# Side-chain swaps in a nanobody against a Bacteroidota FAD-binding protein

The target is an FAD-binding protein from Bacteroidota: MMDYIVKISSAEWINHDVLKVTTNKPKGYTFIPGQATNLTINKPGLDKKSAPFTFTSTPDKPYLEFIIKIYADHNGFTNELQQVKPGDELKIGDP

The starting nanobody, numbered sequentially rather than by an antibody scheme, is: QVQLQESGGGSVQAGGSLRLSCVASGSVDNIQKADWYRQAPGKQRELVAGIIESGSTYYGDFVKGRFTISRDNAKNTVYLQMDSLKPEDTAVYYCAAIILTTSNYVNKYWGHGTQVTVSS

Computed backbone of the complex, before any changes:
Amino acid sequence: MMDYIVKISSAEWINHDVLKVTTNKPKGYTFIPGQATNLTINKPGLDKKSAPFTFTSTPDKPYLEFIIKIYADHNGFTNELQQVKPGDELKIGDP
Amino acid sequence: QVQLQESGGGSVQAGGSLRLSCVASGSVDNIQKADWYRQAPGKQRELVAGIIESGSTYYGDFVKGRFTISRDNAKNTVYLQMDSLKPEDTAVYYCAAIILTTSNYVNKYWGHGTQVTVSS
Repeated sequence: MMDYIVKISSAEWINHDVLKVTTNKPKGYTFIPGQATNLTINKPGLDKKSAPFTFTSTPDKPYLEFIIKIYADHNGFTNELQQVKPGDELKIGDP
Repeated sequence: QVQLQESGGGSVQAGGSLRLSCVASGSVDNIQKADWYRQAPGKQRELVAGIIESGSTYYGDFVKGRFTISRDNAKNTVYLQMDSLKPEDTAVYYCAAIILTTSNYVNKYWGHGTQVTVSS
């Protein structure tokens, strides 16, 4: 199991409860369409929760993309994800 | 510092209208998302309406076309126009927003609430 640190390049609301997050792709990071990875916010105070999300970018792109439904009424990972911005880091696992 | 302040609450008769305002003041760069919630005594807080930066909106099922959320970005203000009010709309209404500050932080902020009372 390897963890990778990626940097958020964009975090954009595409509707009232869906956030699109784009990051760099680590060197040598490959996946098959339909795979998911575990995400953790790599920021003190927000790094205790994680959840899996499917890649929404194609494997050939130089970036990773996730389209994530936010559950703002839960005390979980996606509620905390609302606080990220470009330049923040995520920890991701193997596909 | 960023603060949210609601205004426009009050008492009205059933069938009446109110317009709530939520002003974001302080170090506001951009309001990314804003929501109105309400909470009646003995009930859980519920989402009334939401609006994101692109202008896309959302309404709770109980709204049934009676309320309209909007914003004026130049004034950092979010509005809730409430028409055809019913006694069951009686609650404290709260503004919440996800705001990018001028110090390059993104946080969630809550207002203090404004009372809406609808008499039968």

All structures and effects on binding described here come from computer prediction, not from laboratory measurement.

## I52D/I98H

Q: How does I52D/I98H look for binding?

A: Poor; predicted binding deteriorates sharply. In the starting design, I52 in CDR2 lies against target W13, I14 and N15, and I98 in CDR3 rests on target Q82. The mutant has no reliable pose. Polar side chains may suit these packing sites badly, though neither swap can be blamed separately. The starting design remains the running best.

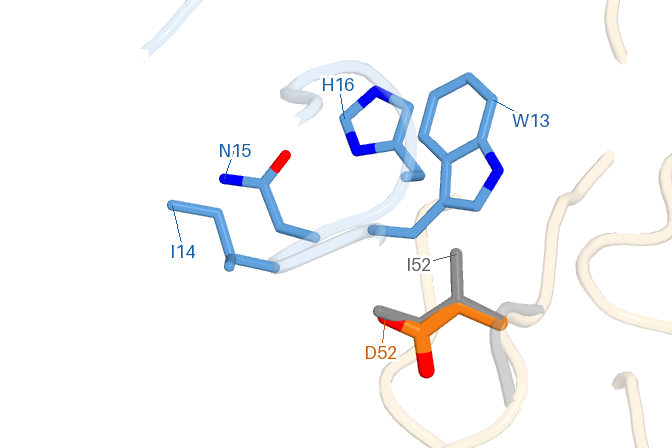
I52D laid onto the earlier design's pose, with the old side chain gray, the new one orange and target W13, I14, N15 and H16 blue. Here and below, any dashes link polar atoms that lie close in one sampled model; the description keeps to bonds found in a majority of the models.

## I52L/K108D

Q: Is I52L/K108D predicted to bind more tightly or more loosely than the running best?

A: Far more loosely, so both swaps are dropped. Leucine keeps binder position 52 hydrophobic but changes its branching beside target W13, I14 and N15. K108D reverses the charge of a CDR3 residue that only grazes target A72, N79 and Q82. Either shape or charge could be responsible, and the mutant cannot be placed with confidence.

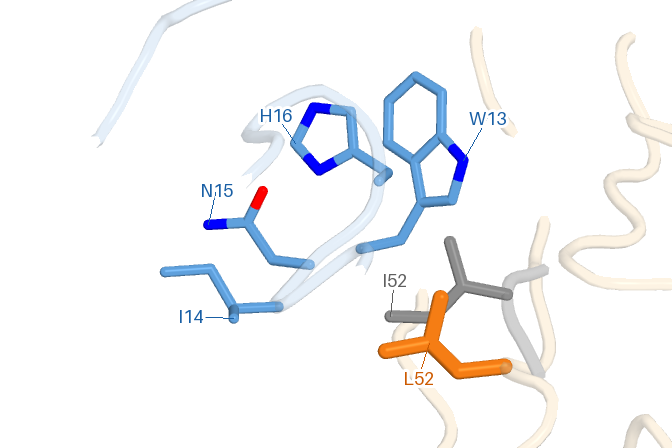
I52L beside target W13, I14, N15 and H16.

## Y58D/N107D

Q: Which direction does predicted affinity move with Y58D/N107D?

A: Upward. In CDR2, Y58 simply leans on target H16, whereas D58 keeps that contact and hydrogen-bonds to both the histidine's backbone and its side chain. A carboxylate is a good acceptor for such donors, which may explain the gain. In CDR3, position 107 only brushes target Q83 before and after, but a contribution cannot be excluded. Both swaps enter the running best.

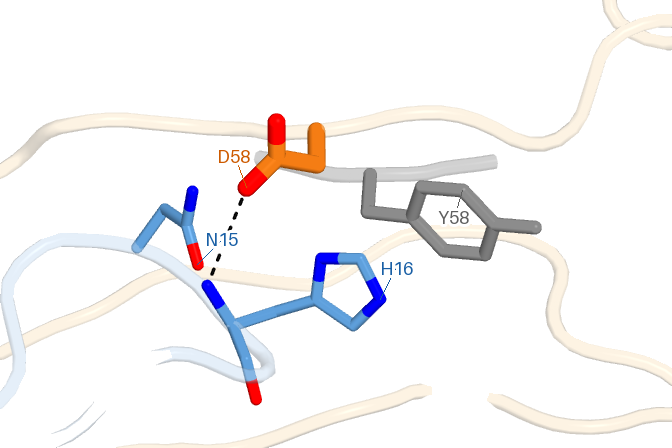
Y58D with target N15 and H16.

## N104H/Y105D

Q: What is N104H/Y105D likely to do to binding?

A: Likely nothing much. In CDR3, N104 rests against target K85, while H104 hardly reaches it. Binder position 105 stays at the fringe of that lysine, so the new aspartate makes no salt bridge. Elsewhere, binder D107 gains a hydrogen bond to target Q83 and binder K108 settles against target N79, without a net benefit. The running best stands.

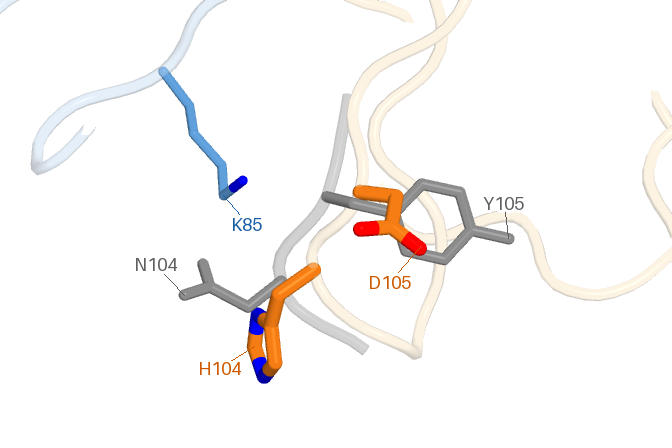
N104H/Y105D near target K85.

## K33Q/S56P

Q: How does K33Q/S56P look for binding?

A: Poor, with a large predicted loss and no dependable pose. K33 in CDR1 lies along target W13 and H16 and hydrogen-bonds to the H16 backbone, while S56 in CDR2 only skims target I14. Glutamine lacks lysine's reach and charge, and proline could distort CDR2, so either might be the cause. Neither is kept.

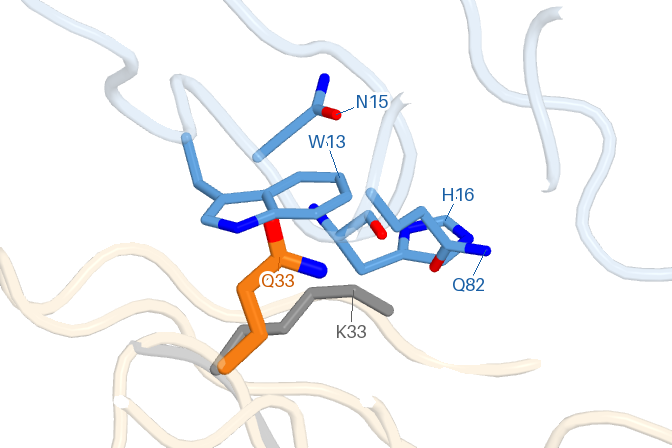
K33Q laid onto the earlier design's pose, with target W13, N15, H16 and Q82.

## S56L/I98L

Q: Is S56L/I98L expected to bind more tightly or more loosely than the running best?

A: Much more loosely, and the pair is discarded. Binder S56 has only slight contact with target I14, and binder I98 sits against target Q82. The mutant yields no trustworthy pose, leaving the reason uncertain. Extra bulk at 56 or altered branching at 98 may spoil the fit.

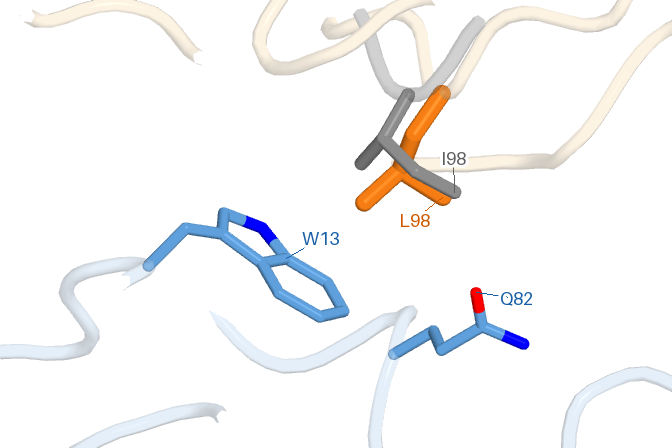
I98L beside target W13 and Q82.

## Q32L/V106N

Q: Which direction does computed affinity move with Q32L/V106N?

A: Nowhere; it stays about level. Position 32 in CDR1 grazes target W13 with either side chain. In CDR3, V106 contacts target Q83 and K85, while N106 keeps Q83 and trades K85 for a hydrogen bond to the target V84 backbone. Binder D35 and N104 gain hydrogen bonds to target H16 and K85 respectively, and binder K108 goes from hydrogen bonding to packing with target N79. These changes may cancel out. The running best is unchanged.

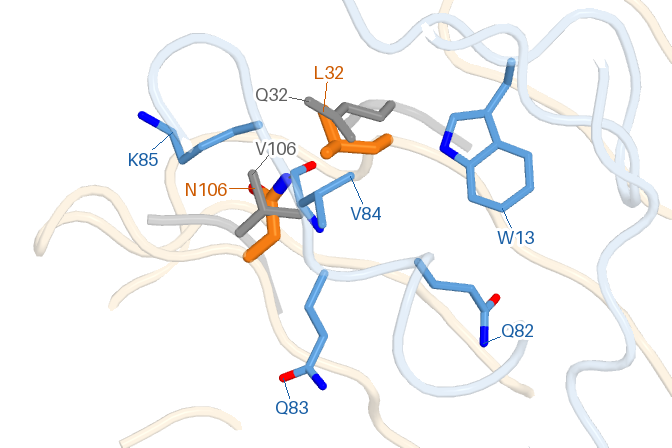
Q32L/V106N with target W13, Q82, Q83, V84 and K85.

## D35T

Q: What is D35T likely to do to binding?

A: Likely enhance it greatly. This CDR1 residue only brushes target H16 before and after, so its direct contacts do not explain the gain. Elsewhere, binder D107 gains a hydrogen bond to target Q83, while binder K108 loses its bond to target N79. Possibly a neutral threonine is easier to shield from water than a charged aspartate. D35T joins Y58D/N107D in the running best.

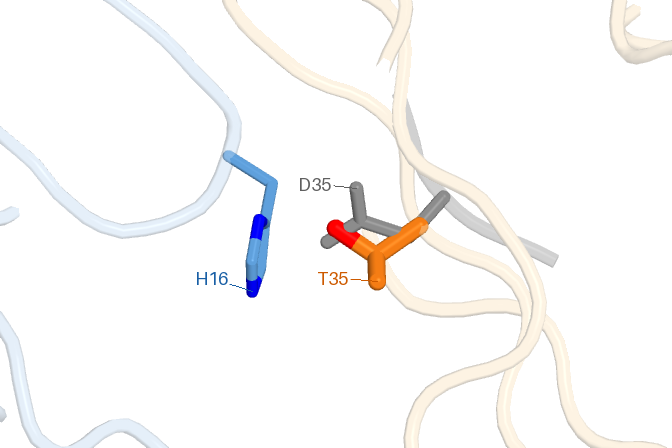
D35T next to target H16.

## I52Y/D107Y

Q: How does I52Y/D107Y look for binding?

A: Poor; modelled binding falls steeply, and no pose is convincing. Binder I52 fits against target W13, I14 and N15, and binder D107 now hydrogen-bonds to target Q83. A bulky aromatic ring could crowd the first site or disrupt the bond at the second. Neither tyrosine is carried forward.

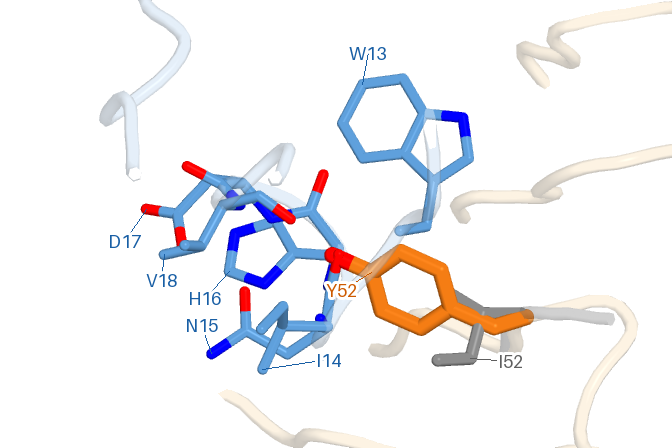
I52Y laid onto the earlier design's pose, with target residues W13 through V18.

## K33H/Y105S

Q: Is K33H/Y105S predicted to bind more tightly or more loosely than the running best?

A: Far more loosely. Binder H33 retains lysine's packing with target W13 and H16 and its bond to the H16 backbone, but lacks the hydrogen bond that K33 now makes to target Q82. Histidine may be too short to span both patches. Y105S also removes a faint contact with target K85, and target Q83 loses its bond to binder D107 and its packing with binder K108. The cost cannot be divided between the swaps, and both are dropped.

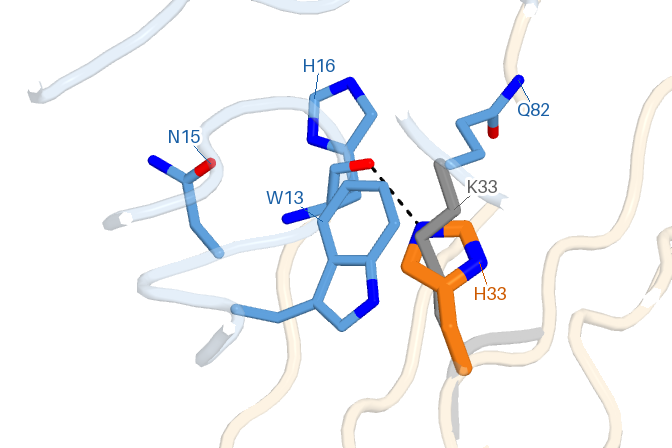
K33H among target W13, N15, H16 and Q82.

## V106M

Q: Which direction does predicted affinity move with V106M?

A: Nowhere to speak of. Binder V106 lies against target Q83 and K85, whereas the longer, more flexible methionine keeps only Q83. As with the earlier mutant containing V106N, this suggests that contact with target K85 is dispensable here. The running best keeps its valine.

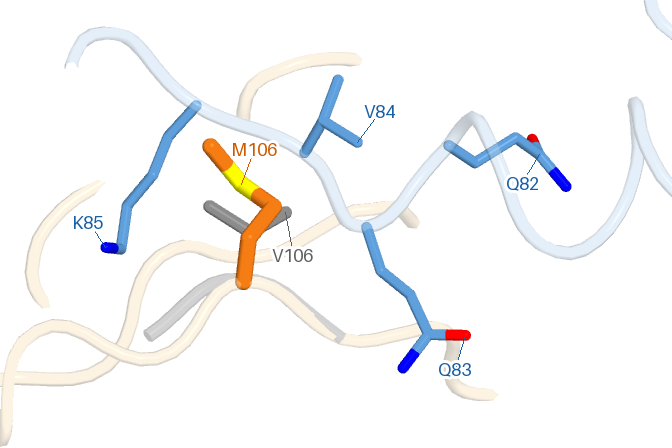
V106M beside target Q82, Q83, V84 and K85.

## K108E

Q: What is K108E likely to do to binding?

A: Likely diminish it severely. Binder K108 stretches along N79 and Q83 on a target helix, while E108 only skims target A72, N79 and Q82. Neighbouring binder D107 loses its hydrogen bond to target Q83, and renewed packing between binder N104 and target K85 does not compensate. This lone swap suggests that lysine's length, positive charge or both help seat CDR3 on the helix. K108 stays.

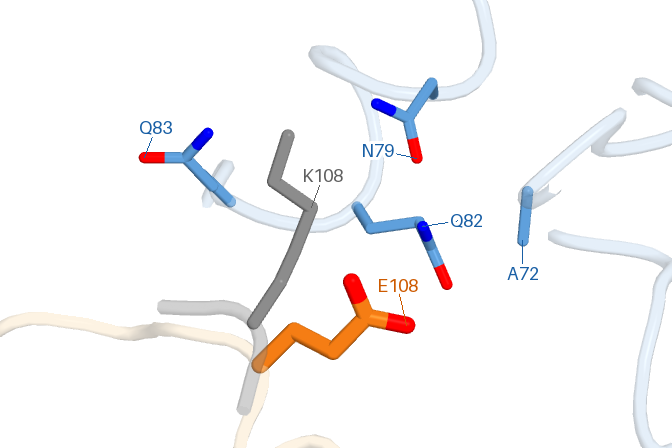
K108E with target A72, N79, Q82 and Q83.

## I52Q/N104W

Q: How does I52Q/N104W look for binding?

A: Poor; computed binding is much weaker, with no credible pose. Glutamine puts a polar amide where binder I52 meets target W13, I14 and N15. Tryptophan adds bulk where binder N104 now scarcely reaches target K85. Every mutant replacing I52 has fared badly, which hints at a need for isoleucine's shape, but each carries a second swap. The running best holds.

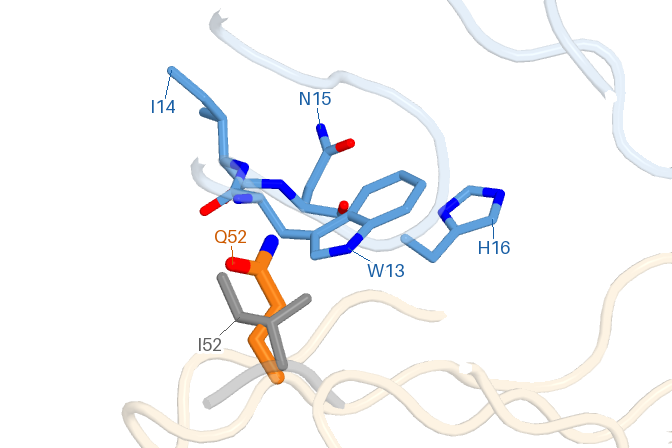
I52Q laid onto the earlier design's pose, with target W13, I14, N15 and H16.

## D58Y/D107N

Q: Is D58Y/D107N expected to bind more tightly or more loosely than the running best?

A: Much more loosely. Restoring these starting residues removes the hydrogen bonds from binder D58 to target H16 and from binder D107 to target Q83. Binder L47, I52 and K108 also lose packing with target H16, I14 and Q83 respectively. Binder N104 gains contact with target K85 and binder K108 bonds to the target A72 backbone, but that is not enough. The aspartate pair appears worth the possible repulsion between binder D58 and nearby target D17, and it stays.

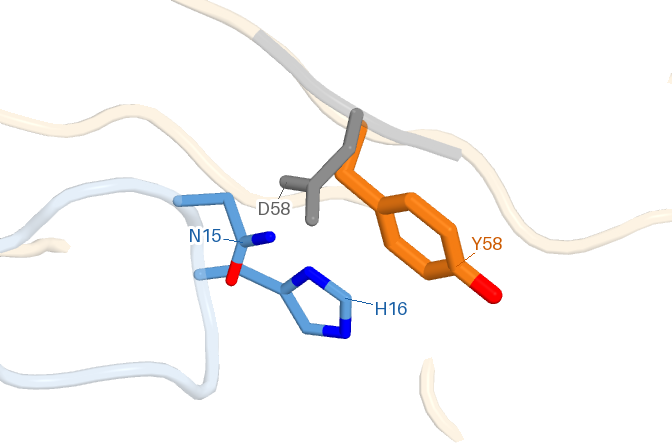
D58Y with target N15 and H16.

## Q32L/K108T

Q: Which direction does modelled affinity move with Q32L/K108T?

A: Sharply downward, so neither swap is kept. Binder position 32 remains marginal to target W13. The short T108 gives up lysine's packing with target N79 and Q83 and merely grazes target Q82. Binder D107 again loses its bond to target Q83 as binder N104 gains contact with target K85. The resemblance to K108E, and the presence of Q32L in an earlier neutral mutant, make K108T the likelier cause.

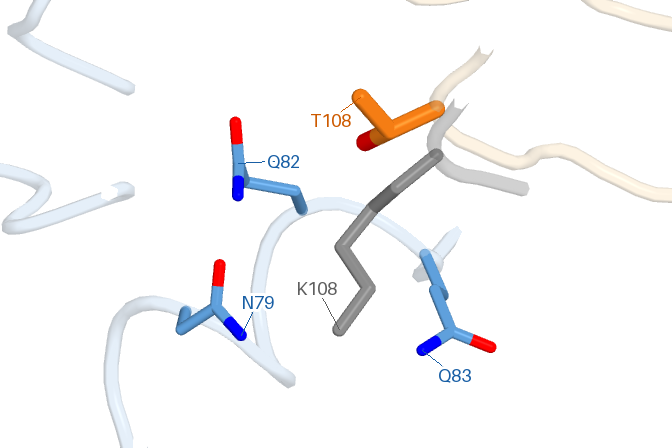
K108T beside target N79, Q82 and Q83.

## I98V/V106M

Q: What is I98V/V106M likely to do to binding?

A: Likely enhance it, and both swaps enter the running best. Binder V98 rests on target Q82 as isoleucine does, while binder M106 keeps target Q83 and gives up K85. V106M alone is neutral, so the gain points to I98V, by itself or together with methionine. The contacts do not show why. Valine is smaller but keeps the branching near the backbone that leucine lacks, which may ease the fit.

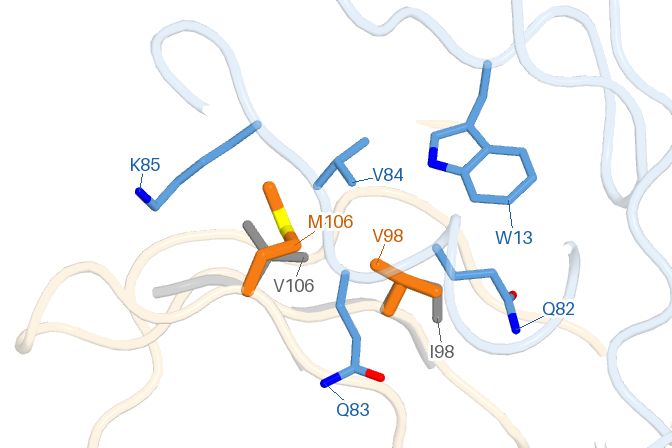
I98V/V106M with target W13, Q82, Q83, V84 and K85.

## D35T/Y58D/I98V/V106M/N107D

The best design overall carries these swaps and is predicted to bind far better than the start, with a confidently modelled interface: QVQLQESGGGSVQAGGSLRLSCVASGSVDNIQKATWYRQAPGKQRELVAGIIESGSTDYGDFVKGRFTISRDNAKNTVYLQMDSLKPEDTAVYYCAAVILTTSNYMDKYWGHGTQVTVSS

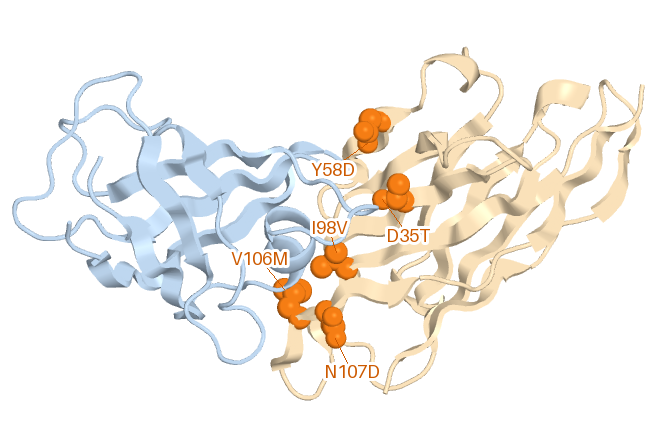
The whole final complex, with the target pale blue, the binder pale orange and the side chains that differ from the start as orange spheres.

## What this target wants from a binder

Around target W13 to H16, the predictions favor a hydrophobic isoleucine at binder position 52 and a hydrogen-bond-accepting aspartate at 58, with T35 and framework L47 also resting against the histidine. Neutral threonine in place of aspartate at 35 is the clearest single gain. The long binder K33 links this patch to target Q82.

Along the target helix bearing N79, Q82 and Q83, the predictions favor a compact valine at binder position 98, an aspartate at 107 to bond with Q83, and a lysine at 108 to reach N79 and Q83. Binder position 106 is more permissive, and contact with target K85 appears optional.

The predictions argue most directly against aspartate at binder position 35 and glutamate at 108. Paired swaps also warn, less conclusively, against replacing I52, shortening K33 or K108, placing leucine at 98, or giving up the D58 and D107 pair.